# Fitting a minibinder to an Alistipes helix-turn-helix protein

A surface that mixes hydrocarbon with charge poses two chemical problems at once. A binder must cover the nonpolar side chains closely enough to displace water, while leaving nearby polar groups either solvated or paired. Such a surface occurs on this target, a helix-turn-helix protein from Alistipes, whose sequence here may represent a single domain.

Target sequence: MIKRHRNEKLIRAAGMRLRELREARGLSQEKVLFETNIHLSNIENGRQDITIATLVELCSTYDTSLEDFFKGMKYARSGTK

Starting minibinder, 90 residues: DDDDEDDDEFEEFLEIFSKFLSPKALKALINIRSAKKSGKLSPKVTKKIEEMLAALALYIEFMVEAGISDDEIEEELYENLTLIAEAISQ

Structure prediction before any mutation:
Amino acid sequence: MIKRHRNEKLIRAAGMRLRELREARGLSQEKVLFETNIHLSNIENGRQDITIATLVELCSTYDTSLEDFFKGMKYARSGTK
Amino acid sequence: DDDDEDDDEFEEFLEIFSKFLSPKALKALINIRSAKKSGKLSPKVTKKIEEMLAALALYIEFMVEAGISDDEIEEELYENLTLIAEAISQ
Repeated sequence: MIKRHRNEKLIRAAGMRLRELREARGLSQEKVLFETNIHLSNIENGRQDITIATLVELCSTYDTSLEDFFKGMKYARSGTK
Repeated sequence: DDDDEDDDEFEEFLEIFSKFLSPKALKALINIRSAKKSGKLSPKVTKKIEEMLAALALYIEFMVEAGISDDEIEEELYENLTLIAEAISQ
């Protein structure tokens, strides 16, 4: 099966937002791994897409609503919206 | 045939996002609904599914506002619905 290319800008934007939230809480990637069993390095660096299930768990861990998560995601598109 | 008026979250999701639901994504969504109606899912798993669908709806709204193409949104919707359906059926 040939998988379509994923939107790399979206993957990076989500990863950057997750890193921002983790750092705002003073959490290391190692501490999050210990508490959740989620490996963050590839996700935060845009090398791996995050699943919705993992996103929900991380937002809960960071005490951040899904609405706030997406409001803070930065995705620049040239021209219009 | 499988009309379920009590399943408002799935009907609302279909109404809002029908534009982005390919036949494959629709099938994944139907599989998720069927699994929830089966009664085999624990309350914890059921709540997780509801949270994931709500998160996906917000993600689609973000992509629309960001100007992401309909084709890319359709792919993201399909991929995420498929992952949810696969997690349930394991």

All structures and binding outcomes here are computed, not measured.

The starting binder lays its third helix across the target's L10, I52, A53, L66, F70, M73 and Y75. Its fourth helix supplies polar contacts with the target's R6 and N7. Edits always refer to the binder, and each variant is compared with its parent, the best design up to that point.

## 1. K48W/F62L

Predicted binding to the target is reduced after K48W/F62L. In the parent, the binder's K48 only grazes the target's A53, whereas its F62 lies among the target's L10, F70, M73 and Y75. The variant cannot be placed reliably on the target. Leucine may cover that nonpolar pocket less fully than a phenyl ring, although the bulky tryptophan could also contribute. The parent is retained.

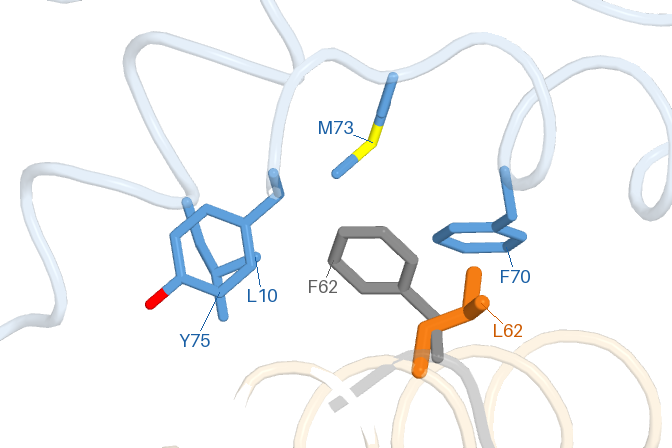
F62L beside the target's L10, F70, M73 and Y75, with the old side chain gray, the new one orange and target residues blue, as in all close-ups. Here and below, any dashes link polar atoms that lie close in one sampled model; some don't hold up in repeat predictions, and the text doesn't count them.

## 2. E72R

With E72R, the binder is predicted to grip the target worse. Its E72, on helix 4, hydrogen-bonds to the target's N7, and the arginine variant has no well-defined binding mode. Arginine cannot accept a hydrogen bond as a carboxylate does, and it brings positive charge toward the target's R6. Either effect could explain the loss, and E72 stays.

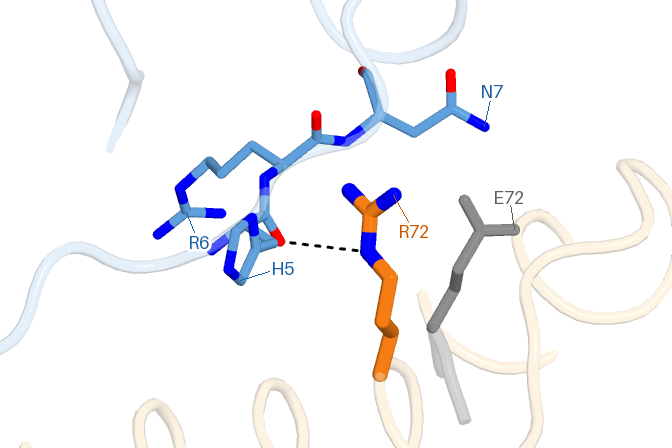
E72R near the target's H5, R6 and N7.

## 3. Y59L

The Y59L variant's predicted grip is tighter than before. On helix 3, the binder's Y59 touches the target's L10 and F70, while leucine in this model touches only F70. The contacts alone therefore do not explain the gain. A compact, wholly nonpolar side chain may let the helix seat more comfortably. This variant becomes the parent.

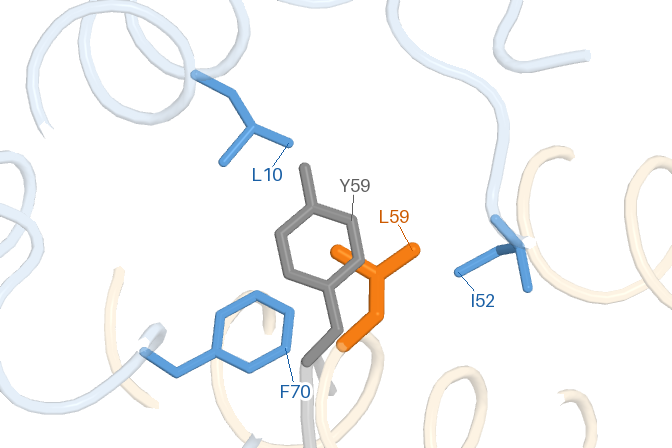
Y59L with the target's L10, I52 and F70.

## 4. L58Y/E76R

L58Y/E76R is predicted to make the binder bind better. Tyrosine at binder position 58 meets the same target residues as leucine, L66, E67 and F70, but offers a broader, aromatic face. On helix 4, E76 forms a salt bridge with the target's R6, whereas R76 pairs with the target's D49. The binder's E72 also regains its hydrogen bond to the target's N7.

A charge reversal can thus be accommodated when an opposite charge lies within reach. Both edits are carried forward, with their separate contributions unknown.

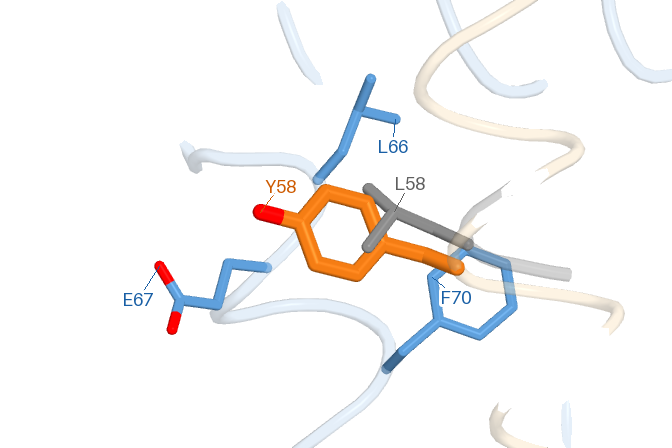
L58Y against the target's L66, E67 and F70.

## 5. L59A/E79A

Computed binding falls sharply after L59A/E79A, and the variant has no dependable placement. The parent's L59 rests against the target's F70, while its E79 by now makes no lasting target contact. Shortening leucine to a methyl group is the likelier cause, since it could leave a gap beside the target's ring. Neither edit is kept.

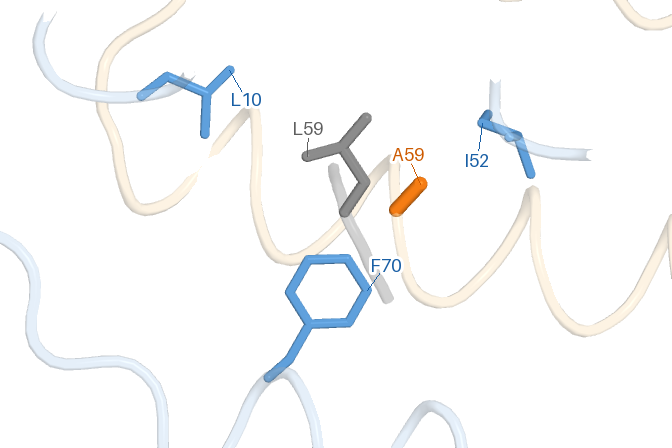
L59A with the target's L10, I52 and F70.

## 6. M52R/L59K

With M52R/L59K, the modelled grip is far worse. The parent's M52, on helix 3, covers the target's I52 and A53, and its L59 meets the target's F70. Both edits put positive charge against nonpolar surface, and no convincing complex emerges. Burying a charge without a partner costs hydration energy, which plausibly accounts for the result. The parent stands.

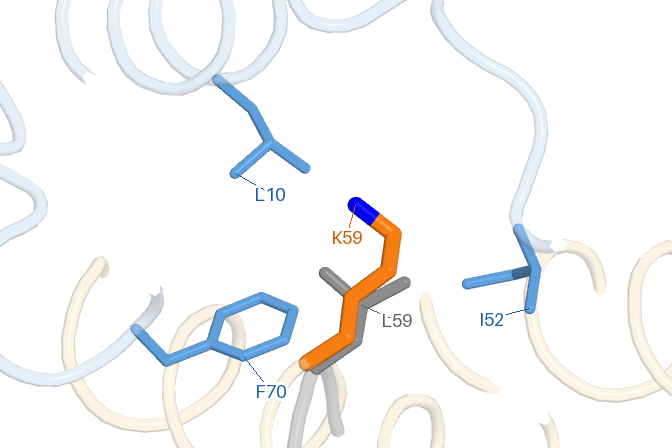
L59K near the target's L10, I52 and F70, with the variant laid onto the parent's pose.

## 7. E51Q/A55S

The E51Q/A55S variant's grip is predicted to be much looser than before, and its position on the target is uncertain. In the parent's third helix, E51 leans on the target's V56 and A55 fits against the target's I52 and L66. Both edits look conservative, but serine brings a hydroxyl into hydrocarbon surroundings and favors a helix less than alanine does. The loss of charge at position 51 may matter too, and both edits are dropped.

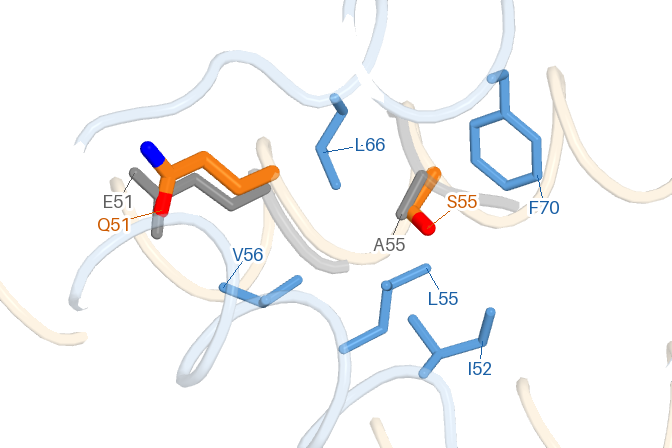
A55S and E51Q beside the target's I52, L55, V56, L66 and F70.

## 8. F62Y

F62Y makes the binder bind far worse in the prediction. The phenylalanine's contacts with the target's L10, F70, M73 and Y75 give way to an unresolved binding mode. Because this edit stands alone, the loss can be assigned to one added hydroxyl. The pocket probably lacks either room or a hydrogen-bond partner for it, and F62 remains.

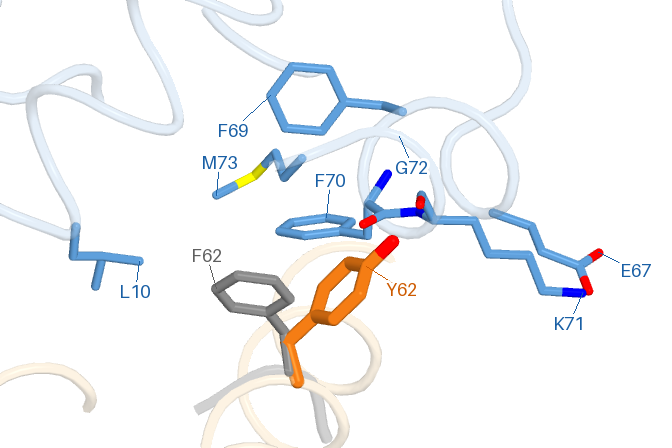
F62Y laid onto the parent's pose, among target residues including L10, F70 and M73.

## 9. Y58R/I68L

Predicted binding is greatly reduced after Y58R/I68L, with no reliable complex to inspect. The parent's Y58 spans the target's L66, E67 and F70, and its loop residue I68 touches the target's Y75. Arginine might in principle pair with the target's E67, but it is a poor match for the nonpolar neighbors. Leucine also shifts the branch point of the loop side chain, so the cause is ambiguous. The parent is unchanged.

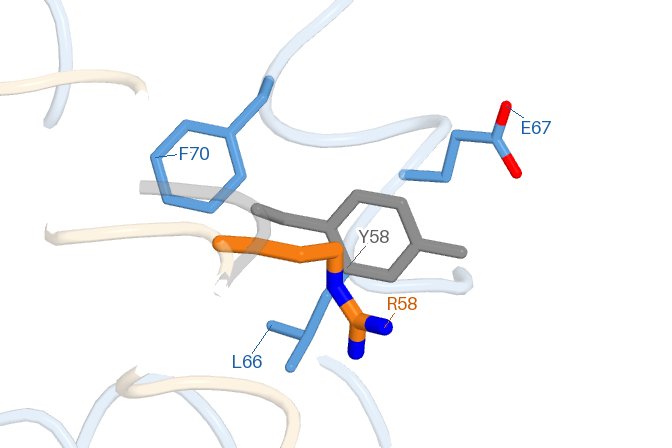
Y58R by the target's L66, E67 and F70.

## 10. F62I/A66K

With F62I/A66K, the binder is expected to grip far worse. The parent's F62 occupies the pocket bordered by the target's Y75, which the binder's A66 also touches from the end of helix 3. The variant finds no clear seat. Isoleucine is nonpolar but lacks the ring's flat shape, and lysine adds length and charge next door. Either could disturb the fit, and the pair is discarded.

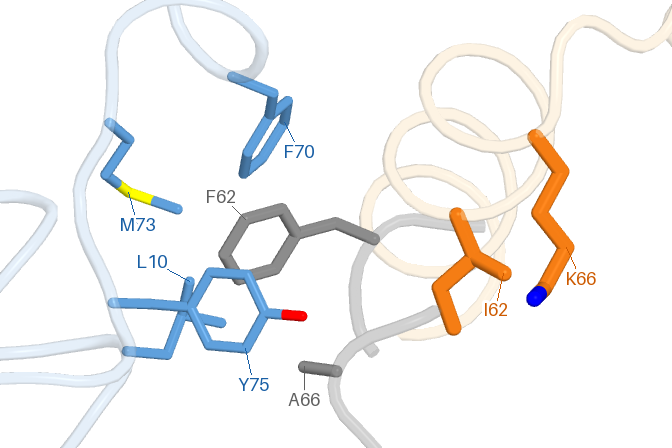
F62I and A66K with the target's L10, F70, M73 and Y75.

## 11. F62Q/E72D

The F62Q/E72D variant's computed grip is far looser than before, and its placement is unreliable. Glutamine offers a polar amide to the nonpolar pocket around the target's F70. Aspartate keeps the charge of the binder's E72 but is one methylene shorter, so it may fail to reach the target's N7. Neither edit passes forward.

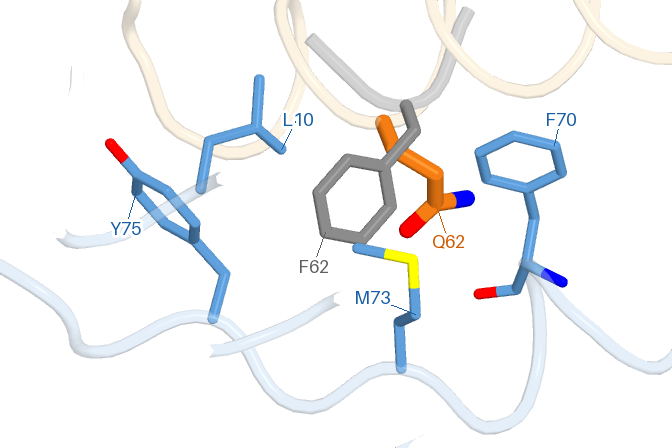
F62Q laid onto the parent's pose beside the target's L10, F70, M73 and Y75.

## 12. F62M/G67D

F62M/G67D is predicted to make the binder bind much worse, leaving its orientation in doubt. Methionine is hydrophobic, but its flexible chain may not reproduce the ring's fit against the target's L10, F70, M73 and Y75. The binder's G67 has no persistent target contact, although a loop glycine can permit backbone angles that other residues find costly. The parent keeps both original residues.

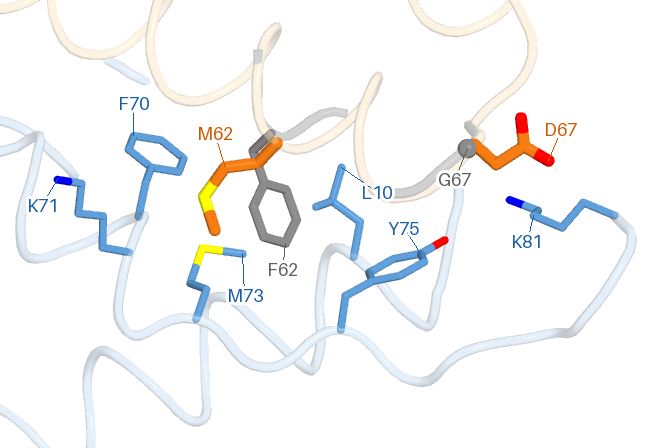
F62M and G67D laid onto the parent's pose, near target residues including F70, M73, Y75 and K81.

## 13. K48L/F62Q

Modelled binding drops steeply after K48L/F62Q, and no trustworthy complex forms. The parent's K48 merely brushes the target's E57, whereas its F62 is central to the nonpolar interface. Glutamine at position 62 has now accompanied a large loss alongside two different edits, which suggests that removing the ring is the common cause. The variant is set aside.

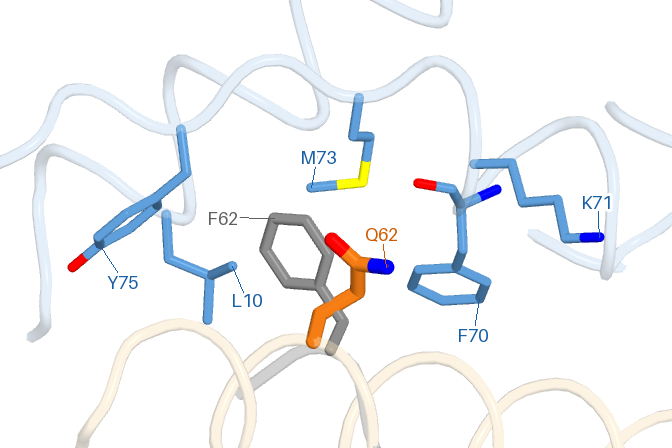
F62Q on the parent's pose, with the target's L10, F70, K71, M73 and Y75.

## 14. A55V/E79Y

With A55V/E79Y, the predicted grip is far worse. Valine at binder position 55 keeps alanine's contacts with the target's I52 and L66 and also reaches the target's V56. Neither glutamate nor tyrosine at binder position 79 engages the target consistently.

Added contact evidently need not mean better fit. Valine's branched side chain may crowd a close junction or strain the helix, though an effect of the tyrosine cannot be excluded. The parent is retained.

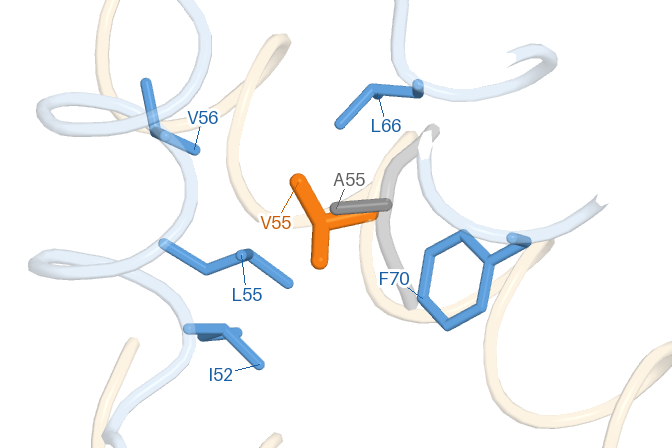
A55V among the target's I52, L55, V56, L66 and F70.

## 15. A66N/E79D

The A66N/E79D variant is predicted to hold the target more tightly than before. Asparagine at binder position 66 touches the target's Y75, as alanine does, and position 79 still has no regular partner. The new contact appears elsewhere, between the binder's E75 and the target's R4. A small adjustment of helix 4 could be responsible, but the edited residues' own contacts do not explain the gain. Both edits enter the new parent.

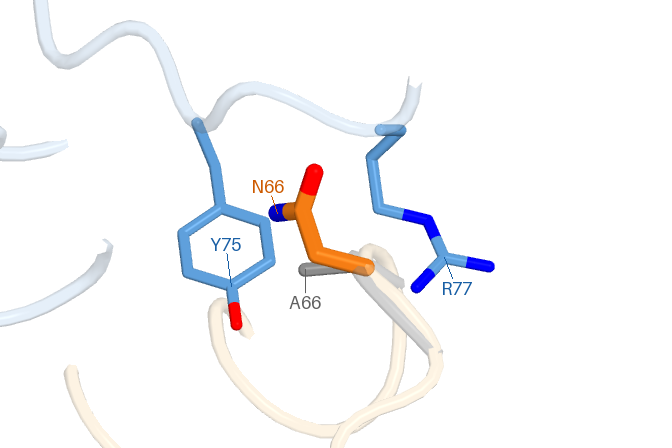
A66N beside the target's Y75 and R77.

## 16. Y58L/R76N

Y58L/R76N makes the binder bind worse in the model. Leucine at binder position 58 still meets the target's L66, E67 and F70. Asparagine at position 76, however, loses arginine's salt bridge to the target's D49, and the binder's E75 loses touch with the target's R4. These changes point toward helix 4, although the smaller side chain at position 58 may share responsibility. Y58 and R76 stay.

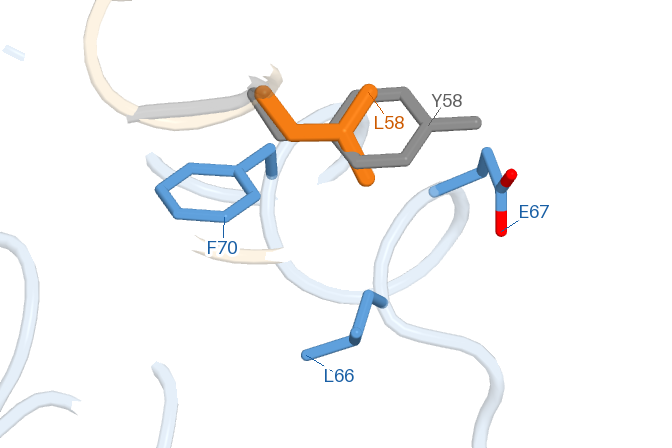
Y58L against the target's L66, E67 and F70.

## 17. E51L

Predicted binding is essentially unchanged after E51L. Leucine preserves glutamate's contact with the target's V56 and adds one with the target's L66, while the binder's F62 loses contact with the target's F70. The gain and loss may offset each other. The charge at position 51 appears dispensable, but the edit offers no advantage and is not adopted.

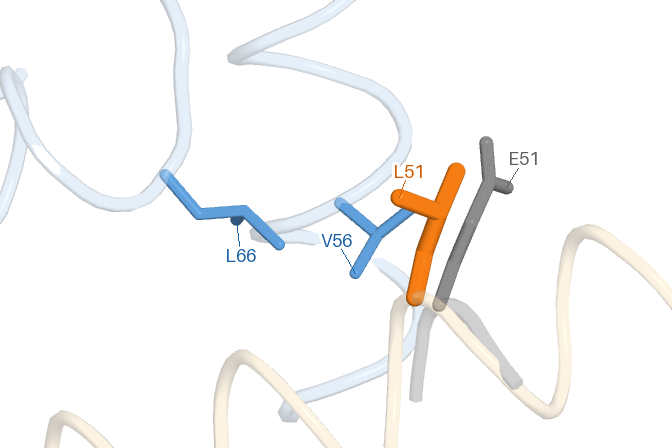
E51L near the target's V56 and L66.

## 18. L56Y/F62M

With L56Y/F62M, the binder is computed to grip far worse and has no settled position. The parent's L56, on helix 3, only skims the target's I52, and tyrosine adds bulk there. Methionine again replaces the ring that fits among the target's L10, F70, M73 and Y75. The recurring loss with methionine implicates position 62, though neither variant isolates it. The parent stands.

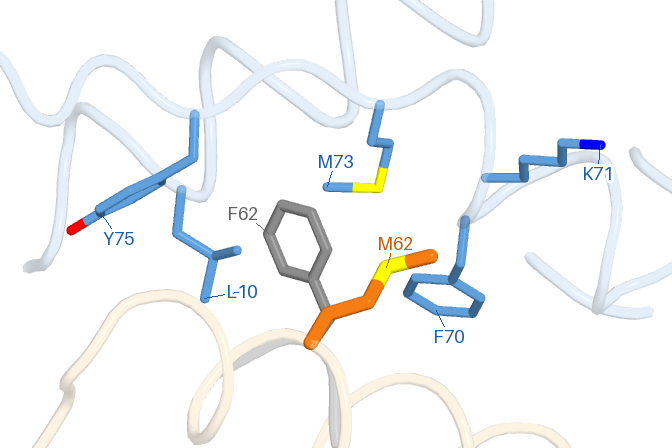
F62M laid onto the parent's pose, with the target's L10, F70, K71, M73 and Y75.

## 19. M52W/A55Y

The M52W/A55Y variant's predicted grip is much looser than before, and no credible binding mode remains. The parent's M52 lies over the target's I52 and A53, and its A55 nestles against the target's I52 and L66. Two large rings on adjacent helical turns probably hold the surfaces apart, however well their hydrophobicity suits the site. Neither edit is kept.

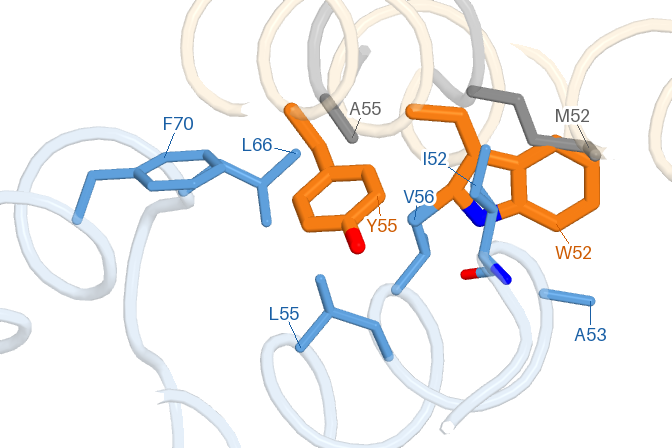
A55Y and M52W with the target's I52, A53, L55, V56, L66 and F70.

## The resulting design

The best design is variant 15, which carries L58Y/Y59L/A66N/E76R/E79D relative to the start. It is predicted to bind far better than the starting binder, and its interface is modelled with confidence.

Final sequence: DDDDEDDDEFEEFLEIFSKFLSPKALKALINIRSAKKSGKLSPKVTKKIEEMLAALAYLIEFMVENGISDDEIEERLYDNLTLIAEAISQ

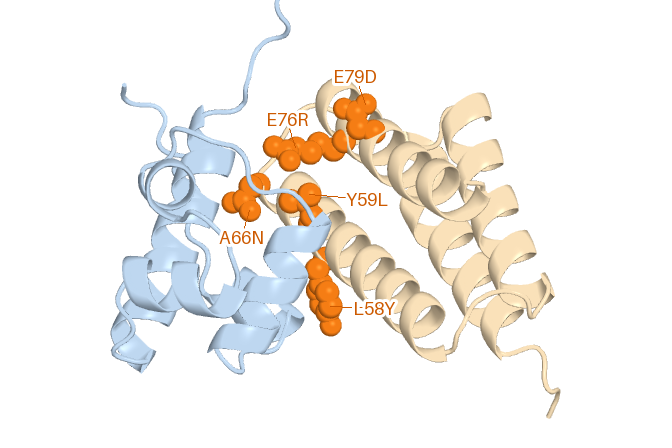
The final complex, with the target pale blue, the binder pale orange and side chains that differ from the start shown as orange spheres.

## What the target asks of a binder

The predictions favor a closely fitted nonpolar face on the binder's third helix. The clearest requirement is phenylalanine at position 62, against the target's L10, F70, M73 and Y75. Every variant that replaces it fares worse, including tyrosine alone. Leucine is preferred to tyrosine at binder position 59, where it meets both L10 and F70 of the target in the final model.

Evidence from paired edits supports a small alanine at binder position 55, methionine at 52 over the target's I52 and A53, and tyrosine at 58 across the target's L66, E67 and F70. Binder position 51 accepts either glutamate or leucine. At the edges, the binder's M63 meets the target's L10, its N66 and I68 meet the target's Y75, and its N80 meets the target's I52.

On helix 4, the predictions favor complementary polar groups. The binder's E72 hydrogen-bonds to the target's N7, while its E75 and R76 form salt bridges with the target's R4 and D49, respectively.

The modelled results argue against charges or polar groups within the nonpolar core, extra bulk at binder position 55, trimming position 59 to alanine, and a positive charge at position 72. Throughout, they favor matching shape and chemistry over simply adding contacts.